Biochemist: The target is a bacterial four-helix bundle protein: MLKSFRELEVWQKAHVVVLDIYRITDSFPERERFGITAQLRRAGASVPANIAEGFARRTTREFLQSLAVANGSLEETRYFLLLSRDLRYLRAPDYEKVERQCDSVAQMLAALSRSLANRSRAVSETRVAGRGSRVATAANKETKGR

The starting design is a 70-residue minibinder: MNYAEFKISKLSKEDAKKVVEIALKGPRDGIEEAAEGLPSGDEAADAAIVLYNLFKKEALKRFLKELEKQ

Predicted structure:
Amino acid sequence: MLKSFRELEVWQKAHVVVLDIYRITDSFPERERFGITAQLRRAGASVPANIAEGFARRTTREFLQSLAVANGSLEETRYFLLLSRDLRYLRAPDYEKVERQCDSVAQMLAALSRSLANRSRAVSETRVAGRGSRVATAANKETKGR
Amino acid sequence: MNYAEFKISKLSKEDAKKVVEIALKGPRDGIEEAAEGLPSGDEAADAAIVLYNLFKKEALKRFLKELEKQ
């Protein structure tokens, strides 16, 4: 069933990152409860939350906007992970594991966003070409494979 | 109605089944061309690309079985 964001592969990977963030930050110093712990958990959770929000929309434009916000939250997450390692709150093996997971999600977001943006632009170019073309009734094709 | 459901809703029942089959088979490079050949044209190609990029094959297989039951 395609009814739930839970079926989205990129969401599933982002959700695992969030679960790992909560696990690793559970041992952070109490003085960071409203500092790095809160910021890292907020930024991390925003990634799958924005993917889910965008999936609830109907248009590619709206989905792309939400995916862009998700990508920004992911980069913020990666910064706080790096900061946590450099402050020695996070051991290097744990940092490396979660960073690789973040990189995988970043690659998926970029590929998905690029694919959807190319389709949206290609469709727009096809409509304009069709209206301005003297090639009667011939379907105009976008230059990028559609 | 979510993003994927909306893309599928623009297709005939027959084209929706074929779009899911195209997304399942790949290869990625041929998905748009195969789907564009359907009566739904560009809308079928859009839906195929959306399904291919968003879902694992297991989810698409379940969806195809649901469409076949309708």

Where do they meet?

Structural biologist: The site spans the target's N-terminal stretch from M1 to Q12, its F55 to F63 segment, and a helical face from M108 to V123. All structures here are models, and every binding outcome is a prediction drawn from them.

Biochemist: Call the best design so far the reference, initially the starting design. What happens with the binder replacements N2->Q, F6->Y, E43->R and L51->F?

Structural biologist: This variant is predicted to bind much more weakly. Q2 trades a hydrogen bond to the target's L2 backbone for one to A56, and binder D46 loses its salt bridge to target R119. Y6 still meets target R58, F51 reaches target L2, and R43 makes no lasting contact. No single replacement can be blamed.

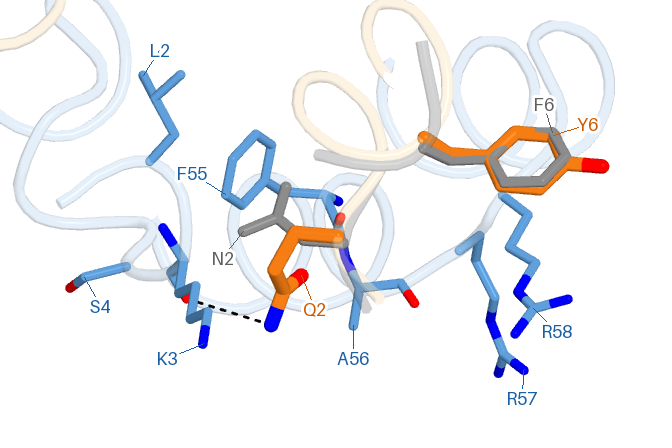
N2->Q and F6->Y near target L2, K3 and F55 to R58, with old side chains gray, new ones orange and target residues blue. The close-ups each come from a single predicted structure, whose polar contacts are dashed; only those that persist from model to model count as bonds in the text.

Biochemist: What about R62->E with E66->Y?

Structural biologist: The pair is computed to be unfavorable. Reversing the charge at 62 removes a salt bridge to target E7, a plausible cost. E62 rests against target M1 instead, while Y66 only grazes that methionine.

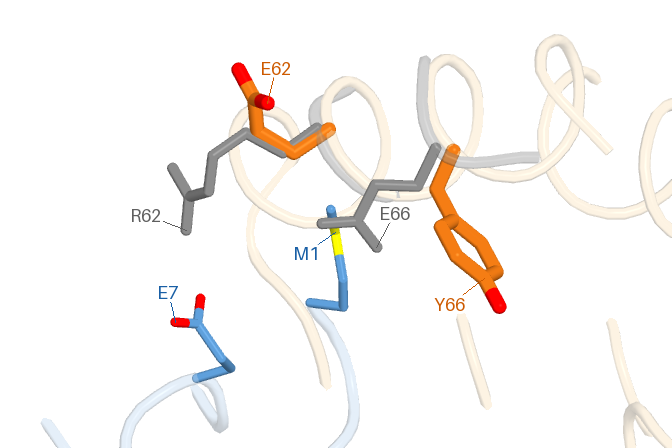
R62->E and E66->Y with target M1 and E7.

Biochemist: And N2->D with L54->D?

Structural biologist: These are expected to reduce affinity sharply, and the complex cannot be modeled reliably. In the reference, L54 sits among target L8, F55, F63 and L112. Burying a carboxylate there should be costly, though losing the N2 amide could also matter.

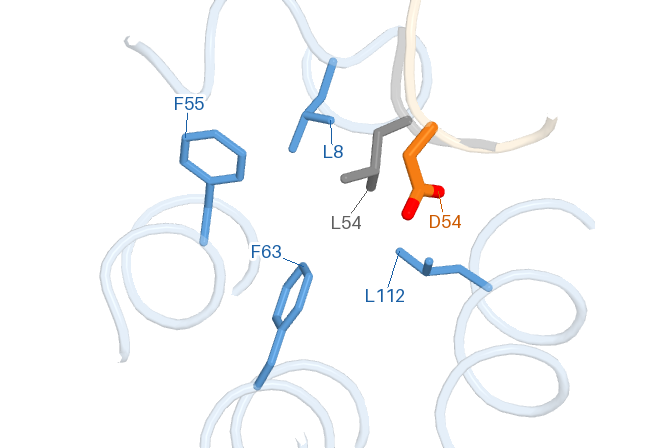
L54->D with target L8, F55, F63 and L112.

Biochemist: How do F6->D, A45->E, K56->H and R62->H fare?

Structural biologist: They are computed to be strongly unfavorable. H56 keeps the lysine's contacts with target E9 and Q12, and E45 gains a salt bridge to target R119 as binder E32 loses one. However, D6 nearly lets go of target R58, and H62 gives up the bridge to target E7. Those losses may outweigh the rest.

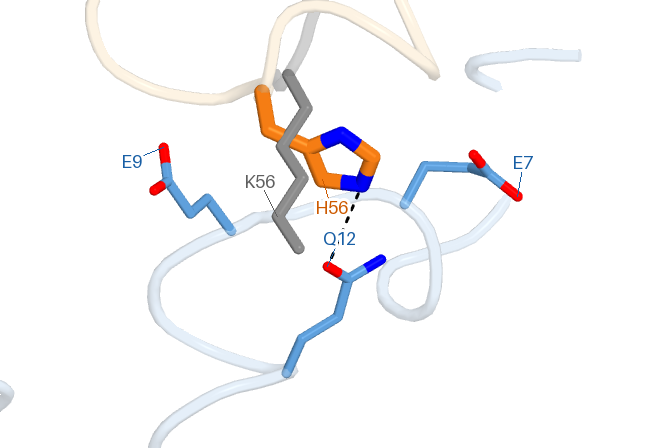
K56->H with target E7, E9 and Q12.

Biochemist: What do P39->D and N53->H do?

Structural biologist: They are expected to enhance affinity, and this variant becomes the reference. H53 keeps the hydrogen bond to target S115 and extends its contact from L112 to A111 and S115, so the ring seems to combine polarity with better coverage. Binder Y3 also reaches target L116 and binder R28 bonds to S115, although binder E32 loses its bridge to R119. Position 39 has no lasting target contact either way, but an indirect contribution remains possible.

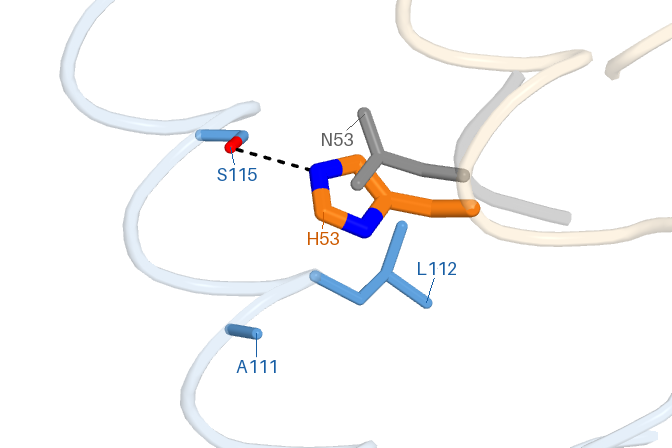
N53->H with target A111, L112 and S115.

Biochemist: Suppose we take N2->Y, Y3->F, F6->D and V50->L.

Structural biologist: Predicted binding is far weaker. Without its hydroxyl, F3 cannot hydrogen-bond to target T60, and the backbone bonds to target F55 and R57 also vanish. Y2 loses the asparagine's backbone partners, and D6 leaves target R58. L50 gains contact with target L116, apparently too little to offset the loosened binder N-terminus.

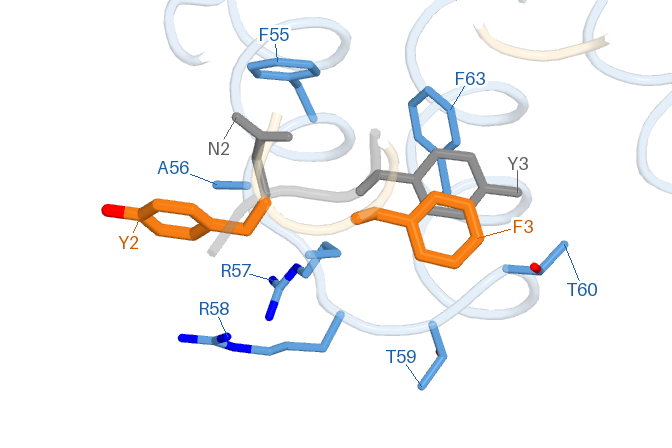
Y3->F and N2->Y with target F55 to T60 and F63.

Biochemist: And M1->W with D46->Q?

Structural biologist: That combination is computed to be unfavorable. W1 keeps the backbone hydrogen bond to target R58. Neutral Q46 touches target R119 but cannot form the aspartate's salt bridge, and binder D42 loses its backbone bond to the same arginine. A looser hold on R119 is a likely cause.

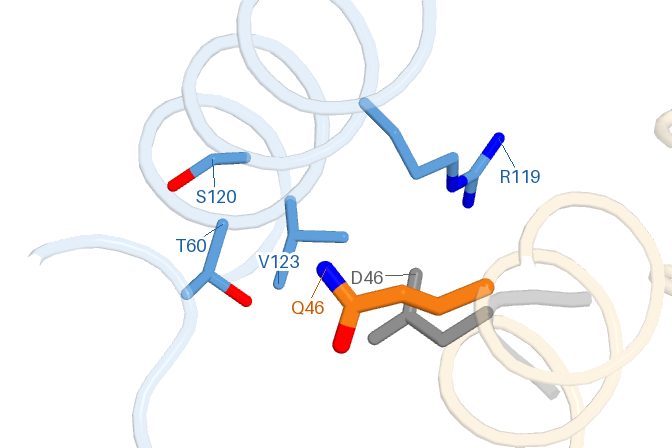
D46->Q with target T60, R119, S120 and V123.

Biochemist: What comes of E5->S and F55->L?

Structural biologist: A large drop in affinity is expected. The binder's F55 contacts target L2, E7, L8 and F55, whereas leucine reaches only the first two, suggesting that the ring is needed to span this patch. S5 swaps contact with target K3 for a bond to the L2 backbone, and binder N2 loses its bond to K3.

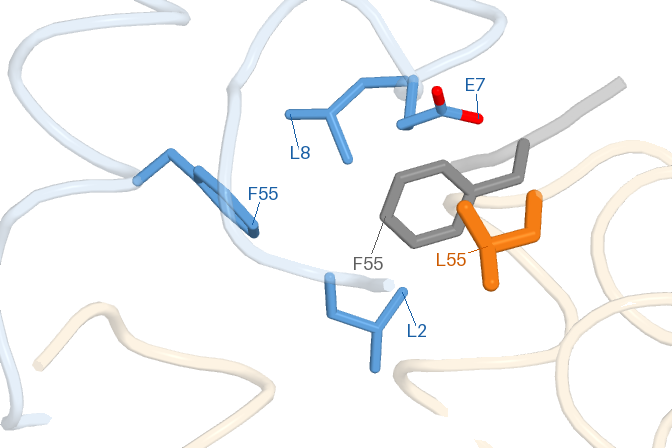
Binder F55->L with target L2, E7, L8 and F55.

Biochemist: How about H53->Y and E66->W?

Structural biologist: The variant is predicted to bind more weakly. Y53 preserves the histidine's contacts with target A111, L112 and S115. W66 still touches target M1 but lacks the glutamate's hydrogen bond to its backbone, which may account for the difference.

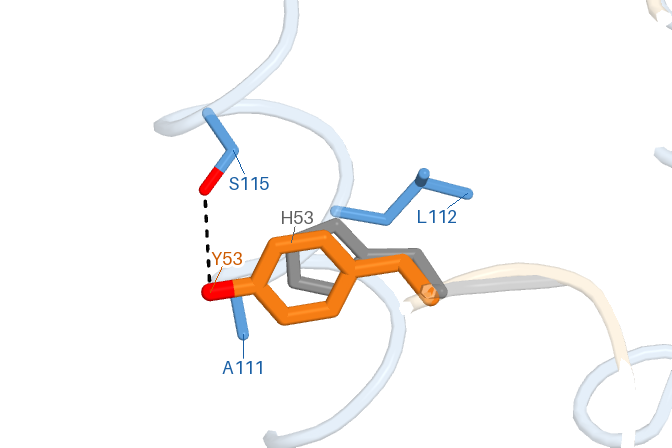
H53->Y with target A111, L112 and S115.

Biochemist: Take M1->K, F6->K, D42->E and L54->Y.

Structural biologist: Together they are computed to be highly unfavorable, with no trustworthy binding geometry. Tyrosine may crowd the hydrophobic pocket that holds L54, and K6 would bring a positive charge toward target R58, but neither idea can be checked here.

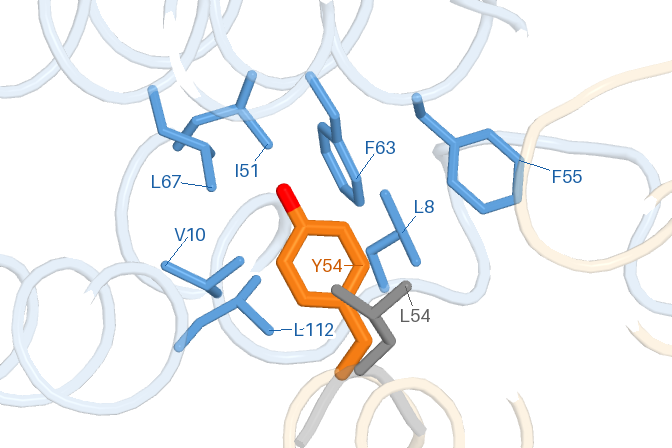
L54->Y with target L8, V10, I51, F55, F63, L67 and L112.

Biochemist: What about E32->G, L51->I, A59->E and R62->Q?

Structural biologist: Again, much weaker binding is predicted, and the binder's placement is uncertain. Q62 removes the charge that paired with target E7, while E59 adds an acid near it. Glycine might also destabilize the binder's third helix.

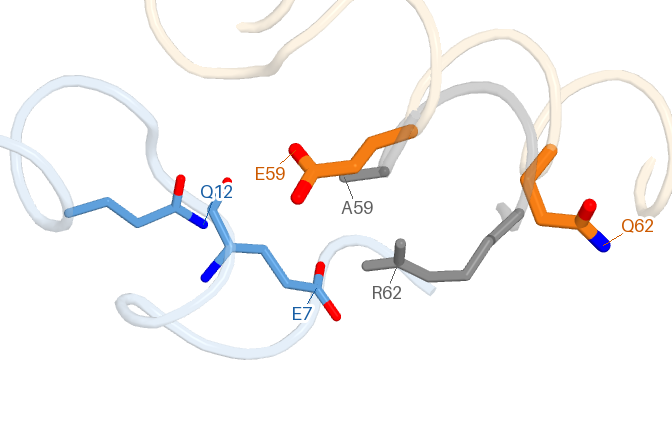
A59->E and R62->Q with target E7 and Q12.

Biochemist: And M1->N, A45->I, D46->Y and V50->A?

Structural biologist: This set is predicted to bind more tightly and becomes the reference, retaining D39 and H53. Y46 gives up the salt bridge to target R119 but lies against R119 and T60 and hydrogen-bonds to the S120 backbone. I45 also leans on R119, whose long side chain offers nonpolar surface, and binder D42 now bridges to it and touches target V123. This broader coverage probably compensates for losses, including the backbone bond from position 1 to target R58, the contacts of binder Y3 and A4 with target F55, and binder R28's bond to target S115. A50 has no lasting contact, and the credit belongs to the set.

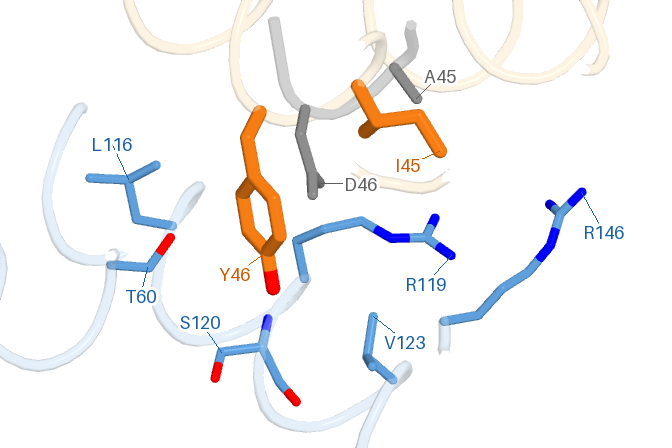
D46->Y and A45->I with target T60, L116, R119, S120, V123 and R146.

Biochemist: What is the effect of F6->L with S40->E?

Structural biologist: It is computed to be very unfavorable. L6 still touches target R58, though binder Y3 no longer does, and position 40 stays clear of the target. An aromatic face may suit the arginine better, but the contacts hardly explain so large a change.

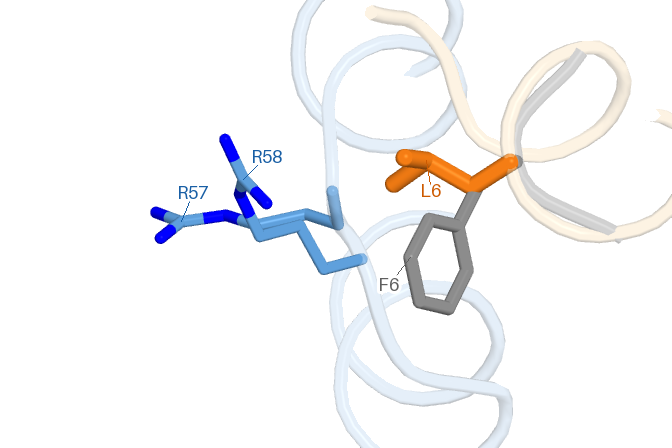
F6->L with target R57 and R58.

Biochemist: And L54->N with E66->I?

Structural biologist: Affinity is expected to fall steeply, and no dependable complex emerges. Asparagine is near leucine in size but would put a polar amide in a greasy pocket. I66 also cannot make the side-chain hydrogen bond to target M1.

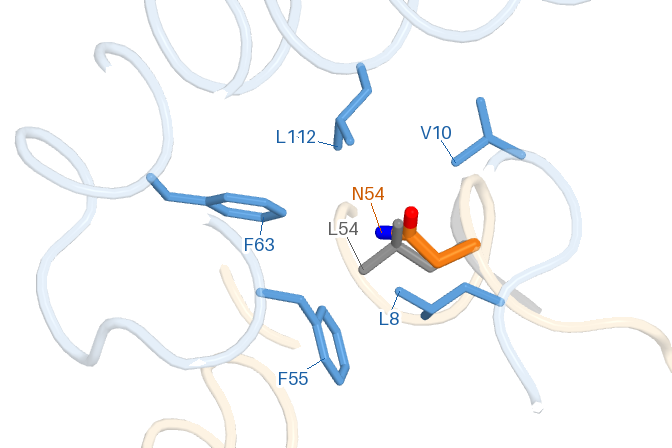
L54->N with target L8, V10, F55, F63 and L112.

Biochemist: Consider D39->I, Y46->E, H53->L and L54->F.

Structural biologist: The variant is predicted to bind far more weakly, without a reliable arrangement. It removes the ring lying against target R119 and the group bonding to target S115. F54 stays hydrophobic but may be the wrong shape, and these effects cannot be separated.

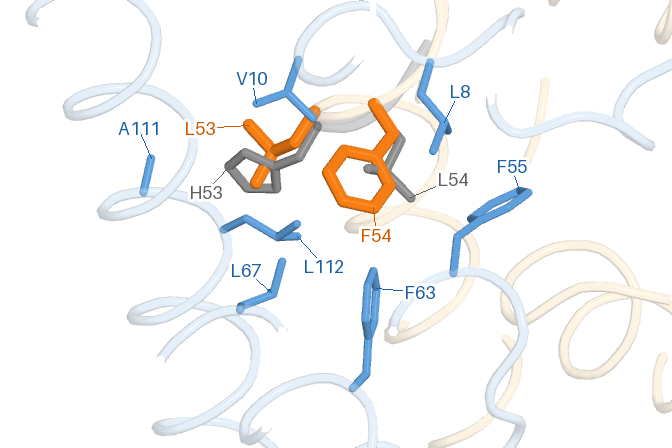
L54->F and H53->L with target L8, V10, F55, F63, L67, A111 and L112.

Biochemist: What happens with D42->N and L54->V?

Structural biologist: They are computed to be strongly unfavorable. V54 keeps target L8, L112 and the backbone bond to E9, but loses target F55 and F63, presumably because it is too short. N42 also reduces the salt bridge with target R119 to a hydrogen bond.

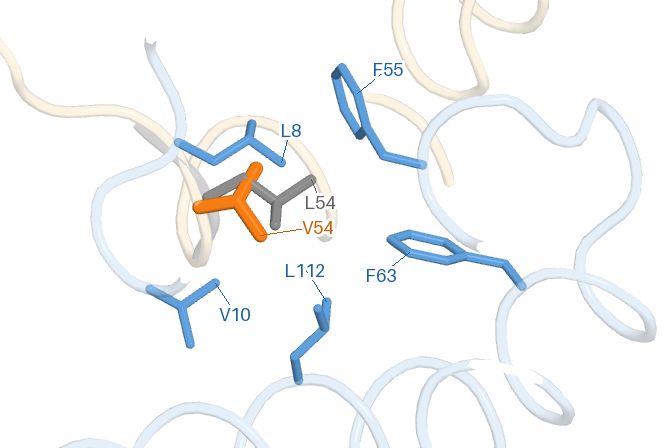
L54->V with target L8, V10, F55, F63 and L112.

Biochemist: How does E5->S fare with E32->L?

Structural biologist: The two are expected to reduce affinity. S5 loses contact with target K3, and L32 loses the glutamate's faint contacts with target S115 and R119. Binder I49 also leaves R119, while Y46 gains target L116. Both acids may have helped by lying near positive target residues.

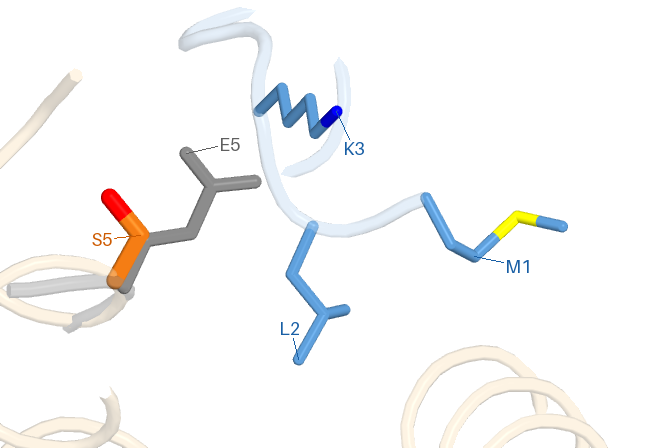
E5->S with target M1, L2 and K3.

Biochemist: And K7->N, Y46->L, L54->R and F63->Y?

Structural biologist: Predicted binding is much weaker, and the model cannot place the binder with confidence. R54 would bury a long, charged chain in the hydrophobic pocket, and L46 cannot bond to target S120 as the tyrosine does. The roles of N7 and Y63 are unclear.

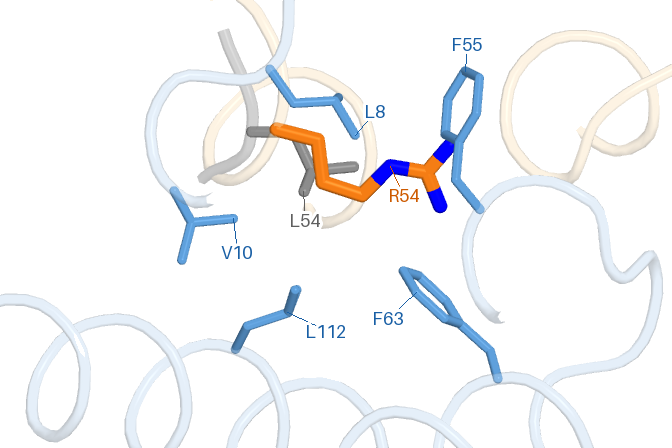
L54->R with target L8, V10, F55, F63 and L112.

Biochemist: Which design is best overall?

Structural biologist: The one carrying M1->N, P39->D, A45->I, D46->Y, V50->A and N53->H. It has a confidently modeled interface and is predicted to bind far more tightly than the starting design: NNYAEFKISKLSKEDAKKVVEIALKGPRDGIEEAAEGLDSGDEAIYAAIALYHLFKKEALKRFLKELEKQ

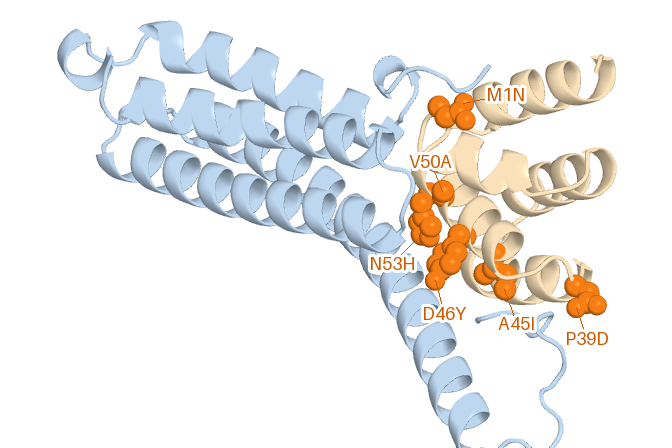
The final complex, with the target pale blue, the binder pale orange and side chains that differ from the start as orange spheres.

Biochemist: So what does this target want from a binder?

Structural biologist: The predictions favor a hydrophobic center, with binder L54 among target L8, F55, F63 and L112, and binder F55 beside it. At the binder's N-terminus, they favor N2 and Y3 for hydrogen bonding and F6 against target R58. Along the target's helical face, they favor H53 bonding to S115, with I45, Y46 and an acid at 42 around R119. At the edge, they favor binder R62 pairing with target E7 and binder E66 bonding to target M1.

They argue against polar, charged, smaller or aromatic residues at 54, shrinking the ring at 55, and removing those hydrogen bonds or the positive charge at 62. Every variant combines several replacements, so each individual preference remains an inference.